Student: An aspartate sits on a strand of our target, a DUF6318 family protein from Dermacoccus, putting a negative charge beside a patch of small, mostly nonpolar residues.

The target sequence is: MAPSDMSRIASGNGSTSTSKGTKSSAVSTSLSAPADRFAIPEAAKAHTHEGAKAFVKFYWQTLNALDRAPQEGVLPRFGASDCESCRLQEKAGKKLVAEGARIESKNARYSNFQVRKDSTPDSVIVTFVQEDDGSTRIEANGARKVLPPVNLAVAARADWNGAEWKLGASGADERP

The starting nanobody is: EVQLVESGGGLVQAGGSLRLSCVASGITISGKSMAWYRQPPGNERDWVATIFGSSTLYADSVKGRFTVSRDNAKNTLYLQMNSLEPEDTATYYCWDGFLMIWGQGTLVTVSS

Computed backbone of the complex, before any changes:
């Protein structure tokens, strides 16, 4: 039960600024390996509305990181098994990997996180605004294509499985 | 007050074609993430196709046979279904991704 968010394919949606915490600490040791470079932040682990908002923000920050450095198998860790939007986002990421392409966004921002009133404790619908100042698709051969700015209203459903949040559905509308 | 209303279902023989419509009221569908799902009798709802802007994506089982499209002037989402097979028998639902709402569904029956 999940519509796809296909903006990564056509308009560069999912193109955001990098997740700053993990990439700035590039030093690793054998004790941290195979440490999860895409670890769910502590704030996103709480079974609360604030935890759900933090999880959704983490999910979109992960999408941005995967646009910039495409890698298969990361995104499915955070989606419910029946999340079709998650599967379609992973499919788009696999295409980037296969083509040796990536997407670099400018000034990506996520704002106005709200919990929609029809949420339940185990199924929280989070809405937010996703913006950037455009992005660049970079091909394997180095060719560059400029993509238009993103200005989206996003809805994402976070589902609690008894232990953690998983993304269950998402969709987006263009904002004027 | 927002409604999605599907139509165009019916009985069709295998190999035939149907076009489903989803008329939206209370919202303008231009630029929205919208999808078609189907629920075979006695089974769970399965994703069929999605449209966002001019981009489309399809389930593997329908790729090459089904086409999703949108007519902004009529505020209508379409699903063109060709080369229909008995396993395409289902109630077909229109879905708005941002609002997370369903239409009432339209039944498609494909006879062998």
């Amino acid at each position: 039960m999940a519509p796809s968010d296909m903006s990564r394919i056509a308009s560069g949606n999912g193109s955001t600024s990098t997740s700053k915490g993990t990439k700035s600490s590039a030093v690793s040791t054998s004790l941290s390996a195979p440490a999860d470079r895409f670890a769910i932040p502590e704030a996103a682990k709480a079974h609360t509305h604030e935890g759900a908002k933090a999880f959704v923000k983490f999910y979109w920050q992960t999408l941005n990181a995967l646009d910039r450095a495409p890698q298969e198998g990361v995104l499915p860790r955070f989606g419910a098994s029946d999340c079709e939007s998650c599967r379609l986002q992973e499919k788009a990421g696999k295409k980037l990997v296969a083509e040796g392409a990536r997407i670099e966004s400018k000034n990506a921002r996520y704002s106005n996180f709200q919990v929609r009133k029809d949420s339940t404790p185990d199924s929280v619908i989070v809405t937010f605004v996703q913006e950037d100042d455009g992005s660049t698709r970079i091909e394997a051969n180095g060719a560059r294509k400029v993509l238009p700015p993103v200005n989206l209203a996003v809805a994402a459903r976070a589902d609690w499985n008894g232990a953690e949040w998983k993304l269950g559905a998402s969709g987006a509308d263009e904002r004027p | 007050e927002v409604q999605l209303v599907e139509s165009g279902g019916g009985l069709v023989q295998a190999g035939g074609s149907l076009r489903l419509s989803c008329v939206a009221s209370g919202i303008t569908i231009s630029g929205k993430s919208m999808a078609w799902y189907r629920q075979p009798p006695g089974n769970e709802r399965d994703w069929v196709a999605t449209i966002f802007g001019s981009s489309t994506l399809y389930a593997d089982s329908v790729k090459g046979r089904f086409t999703v499209s949108r007519d902004n002037a009529k505020n209508t989402l379409y699903l063109q279904m060709n080369s229909l097979e008995p396993e395409d028998t289902a109630t077909y639902y229109c879905w708005d991704g941002f609002l997370m709402i369903w239409g009432q569904g339209t039944l498609v029956t494909v006879s062998s």

How do they meet?

Tutor: That aspartate is Asp173, numbering each chain sequentially rather than by an antibody scheme. The binder's CDR1 runs alongside it, CDR3 covers the neighboring strands, and CDR2 reaches the target's helical Met6. All the structures and binding effects here come from calculation, not experiment.

Student: What does F98S do in CDR3?

Tutor: It is predicted to destabilize the complex. The binder's Phe98 lies across target Thr127, Ala153, Val154, Ala155 and Asp173, with a backbone hydrogen bond to Arg116. Serine keeps only Asp173, and its new hydrogen bond there apparently cannot repay the lost packing.

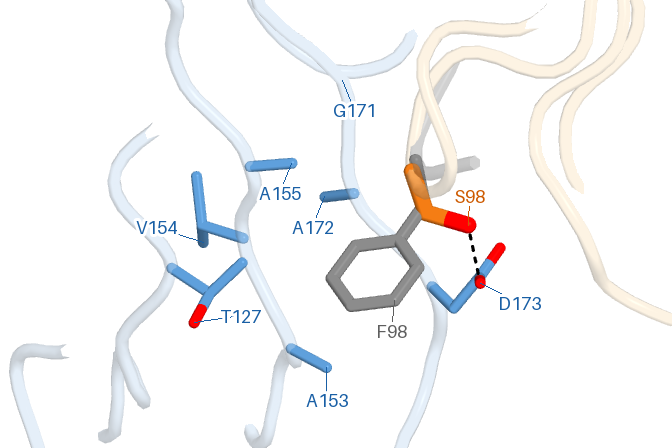
F98S, with the old side chain gray, the new one orange, and target residues including Ala153, Ala155 and Asp173 blue. In every panel, a dashed line is a polar contact in that particular model; a bond that most other predictions lack is treated as absent in the text.

Student: And F98L?

Tutor: The modelled interaction gets weaker. Leucine keeps the Arg116 bond and reaches target Ala172, but loses Thr127 and Ala155 as the binder shifts. A flat ring probably covers this surface better.

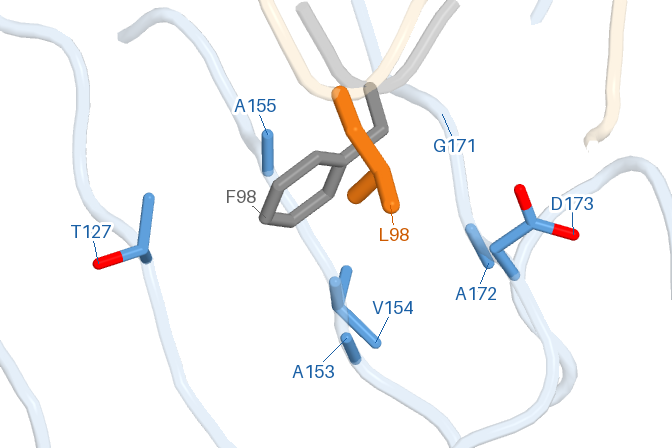
F98L beside target Thr127, Val154, Ala155 and Ala172.

Student: What about G31Y in CDR1?

Tutor: Predicted stability is about the same. The binder's Gly31 makes a backbone hydrogen bond with target Glu174, whereas tyrosine only grazes that residue. The contacts don't explain why losing the bond costs so little. The starting sequence remains our working design.

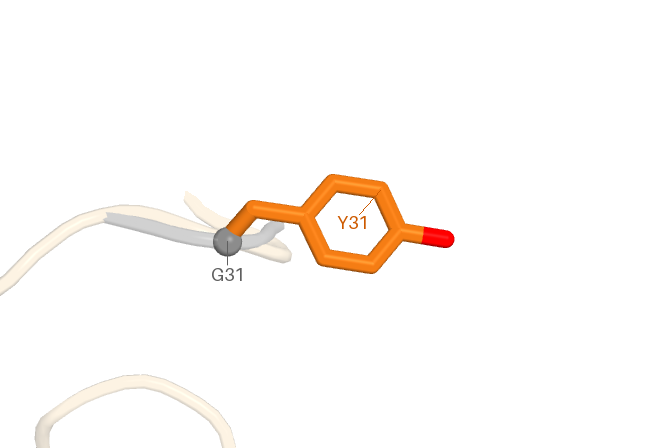
G31Y, with the old binder laid onto the new pose and no target residue near enough to draw.

Student: How does M100Y fare in CDR3?

Tutor: It is predicted to destabilize the complex greatly. The binder's Met100 nestles among target Ile125, Ala155, Ala156, Arg157, Ala169 and Ser170. The mutant cannot be placed reliably, so it is only an inference that tyrosine is too bulky and rigid here.

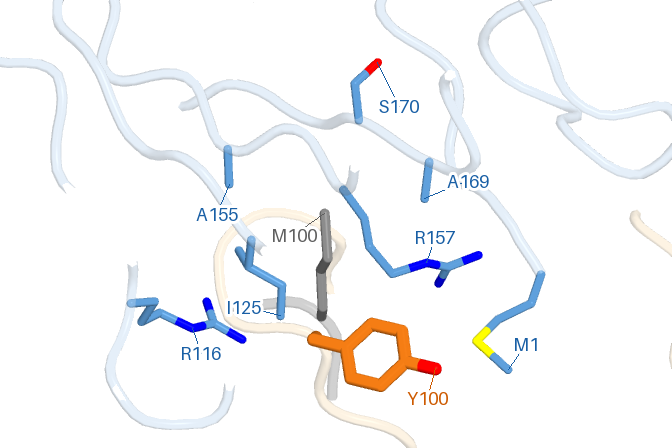
M100Y laid onto the earlier design's pose, near target Ile125, Arg157 and Ala169.

Student: What happens with F98Y?

Tutor: The modelled interaction gets stronger, and this becomes the working design. Tyrosine keeps the same target partners as phenylalanine, in a shifted pose. Its ring preserves the broad packing, though no new contact explains the benefit of the hydroxyl.

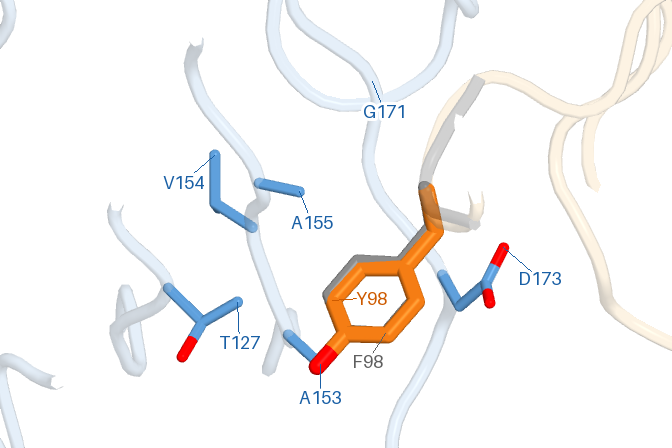
F98Y against target Thr127, Ala153, Val154, Ala155 and Asp173.

Student: And Y98I?

Tutor: A large destabilization is predicted. Isoleucine retains target Arg116, Val154 and Asp173, but trades Thr127, Ala153 and Ala155 for Gly171 and Ala172. A short, branched side chain seems unable to span what the ring does.

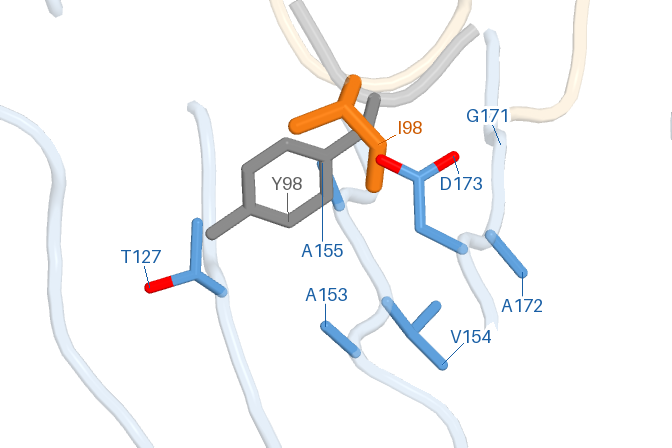
Y98I near target Ala153, Val154, Gly171 and Ala172.

Student: What does G97P+M100F do?

Tutor: Together they weaken the modelled interaction. In CDR3, Pro97 rests against target Gly171, which glycine only brushed, while Phe100 keeps methionine's partners except Ser170. The binder moves, and its framework Asp60 loses a salt bridge to target Lys91. Neither replacement can be blamed alone.

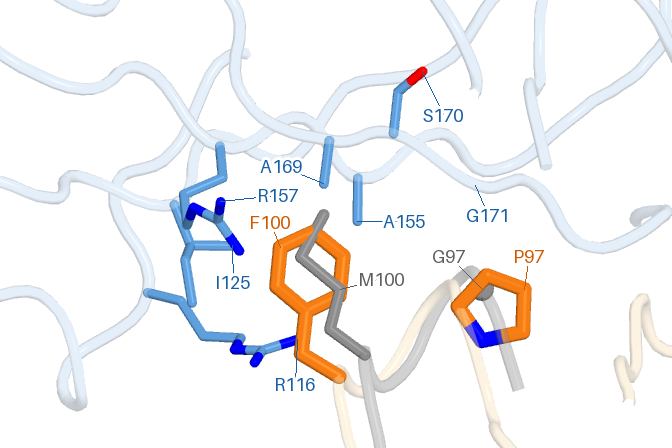
G97P+M100F with target Ile125, Arg157, Ser170 and Gly171.

Student: How about G97A?

Tutor: The modelled interaction is essentially unchanged, so glycine stays. Like glycine, alanine hardly reaches target Ser170 and Gly171. Elsewhere, binder Ser55 gains contact with target Met6 while binder Tyr98 leaves Thr127, perhaps an even exchange.

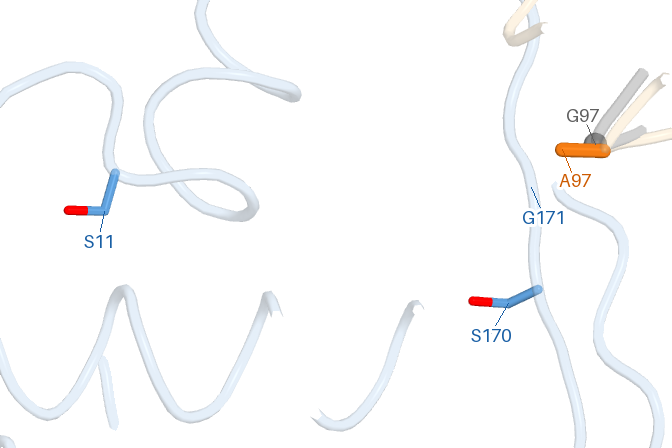
G97A beside target Ser11, Ser170 and Gly171.

Student: And S54G+G97P?

Tutor: This pair is predicted to stabilize the complex, and both join the working design. Position 54 in CDR2 has no lasting target contact as serine or glycine. Pro97 again settles against target Gly171, the pose changes, and the Tyr98 ring loses target Thr127. Proline may stiffen CDR3 while glycine eases a turn in CDR2, but their contributions aren't separated.

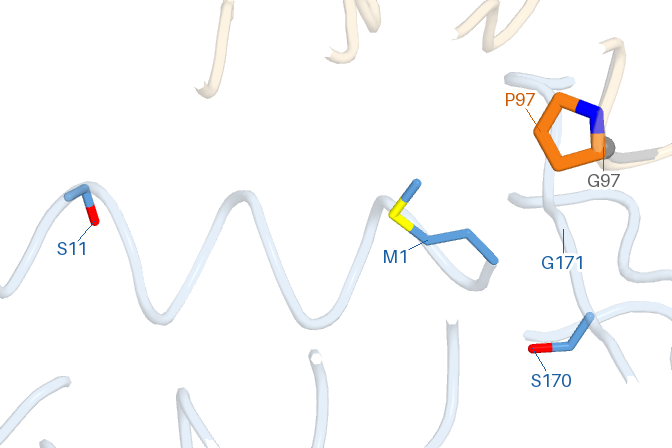
G97P near target Ser170 and Gly171.

Student: What does S33L do in CDR1?

Tutor: The modelled interaction gets much weaker. The binder's Ser33 has a backbone hydrogen bond to target Asp173; leucine gives that up and leans on target Met6. The salt bridge to Lys91 goes too. The larger side chain probably pushes CDR1 off the strand.

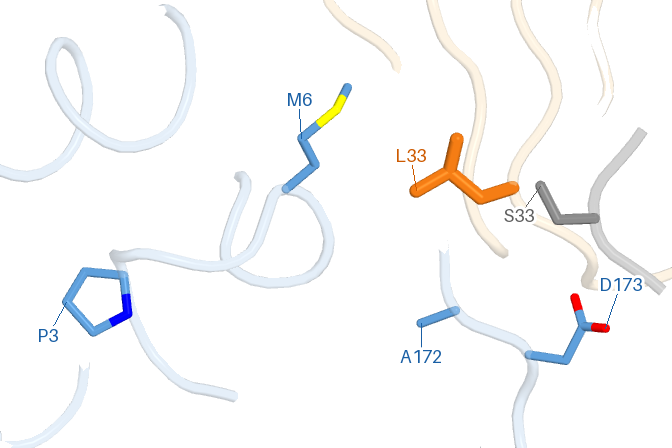
S33L among target Met6, Ala172 and Asp173.

Student: What about M100L?

Tutor: Predicted stability hardly moves, and methionine is kept. Leucine holds target Ala155 and Ala156 and adds Ser170, but loses Ile125, Arg157 and Ala169. As the binder shifts, it gives up contacts with target Leu88 and Lys91, while its Glu44 forms a salt bridge with Arg87 and its Ser33 gains a hydrogen bond to Asp173. These changes may cancel.

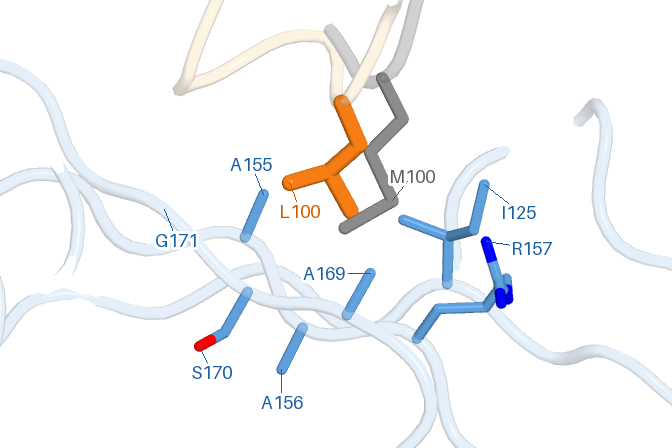
M100L near target Ile125, Ala155, Ala156 and Ser170.

Student: And F52D in CDR2?

Tutor: That mutant is predicted to destabilize the complex. The binder's Phe52 lies against target Leu152, Asp173 and Glu174. Aspartate turns instead to target Arg8 for a salt bridge and to the Ile9 backbone for a hydrogen bond, while binder Ser33 loses its bond to Asp173. The new polar contacts seem worth less than those they displace.

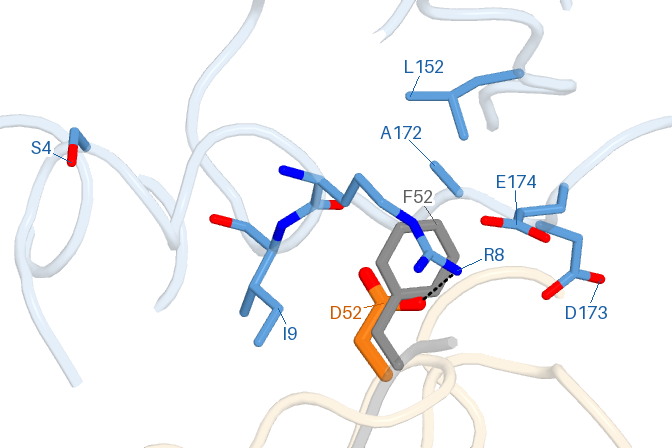
F52D with target Arg8, Ile9, Leu152 and Glu174.

Student: How does Y98E fare?

Tutor: The modelled interaction is far weaker. No dependable pose emerges, so the new contacts are unknown. Glutamate removes the ring covering target Ala153 through Ala155 and would plausibly be repelled by Asp173.

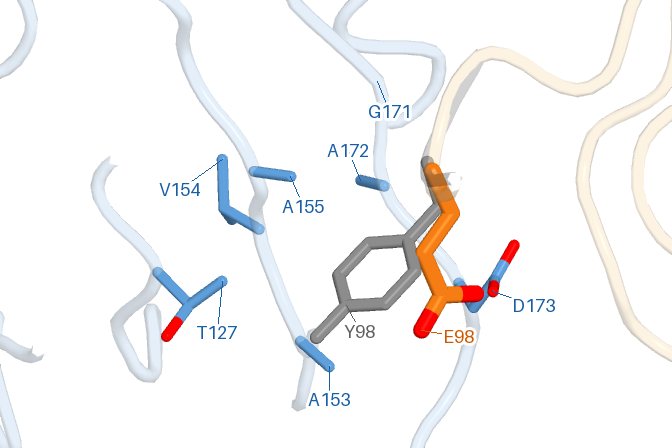
Y98E laid onto the earlier design's pose, near target Ala153, Ala155 and Asp173.

Student: What happens with K32H in CDR1?

Tutor: It is predicted to stabilize the complex and enters the working design. Histidine still touches target Asp173, though without lysine's salt bridge. Binder Ser33 switches from Asp173 to the Ala172 backbone, bonding through both its own backbone and its side chain. Binder Tyr98 also gains Ala172, while Phe52 leaves Asp173. A closer fit along the strand may outweigh the lost charge pair.

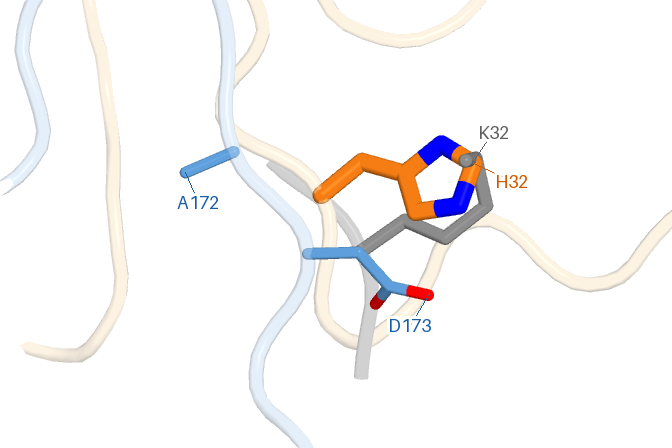
K32H beside target Ala172 and Asp173.

Student: And H32E?

Tutor: It weakens the modelled interaction sharply. Histidine rested against target Asp173, whereas this mutant has no trustworthy placement. Repulsion between neighboring carboxylates is a likely cause.

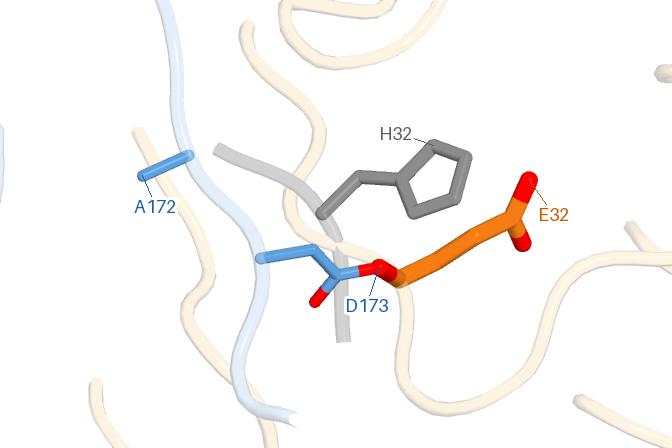
H32E laid onto the earlier design's pose, beside target Ala172 and Asp173.

Student: Which design comes out best overall?

Tutor: The one carrying K32H+S54G+G97P+F98Y. Its interface is confidently modelled, and its complex is predicted to be far more stable than the starting one.

Its sequence is: EVQLVESGGGLVQAGGSLRLSCVASGITISGHSMAWYRQPPGNERDWVATIFGGSTLYADSVKGRFTVSRDNAKNTLYLQMNSLEPEDTATYYCWDPYLMIWGQGTLVTVSS

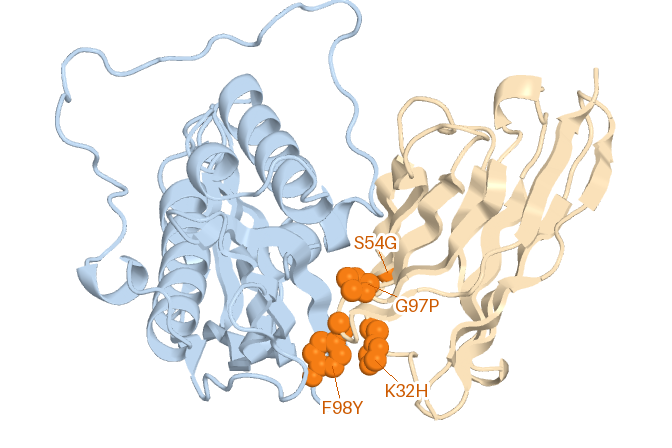
The whole final complex, with the target pale blue, the binder pale orange, and side chains that differ from the start as orange spheres.

Student: So what does this target want from a binder?

Tutor: The predictions favor an aromatic ring at binder position 98, preferably tyrosine, spanning target Ala153 through Ala155 and Asp173. At 100 they favor an aliphatic side chain, methionine or leucine. Along the target strand from Ala172 to Glu174, they prefer histidine at binder position 32, a small hydrogen-bonding serine at 33, and phenylalanine at 52. Gly54 and Pro97 are favored as a pair.

They disfavor acidic replacements at 32, 52 and 98, all near target Asp173, along with losing the ring at 98, leucine at 33 and tyrosine at 100. Overall, the predictions favor close packing and backbone hydrogen bonds along the strands over a salt bridge gained at their expense.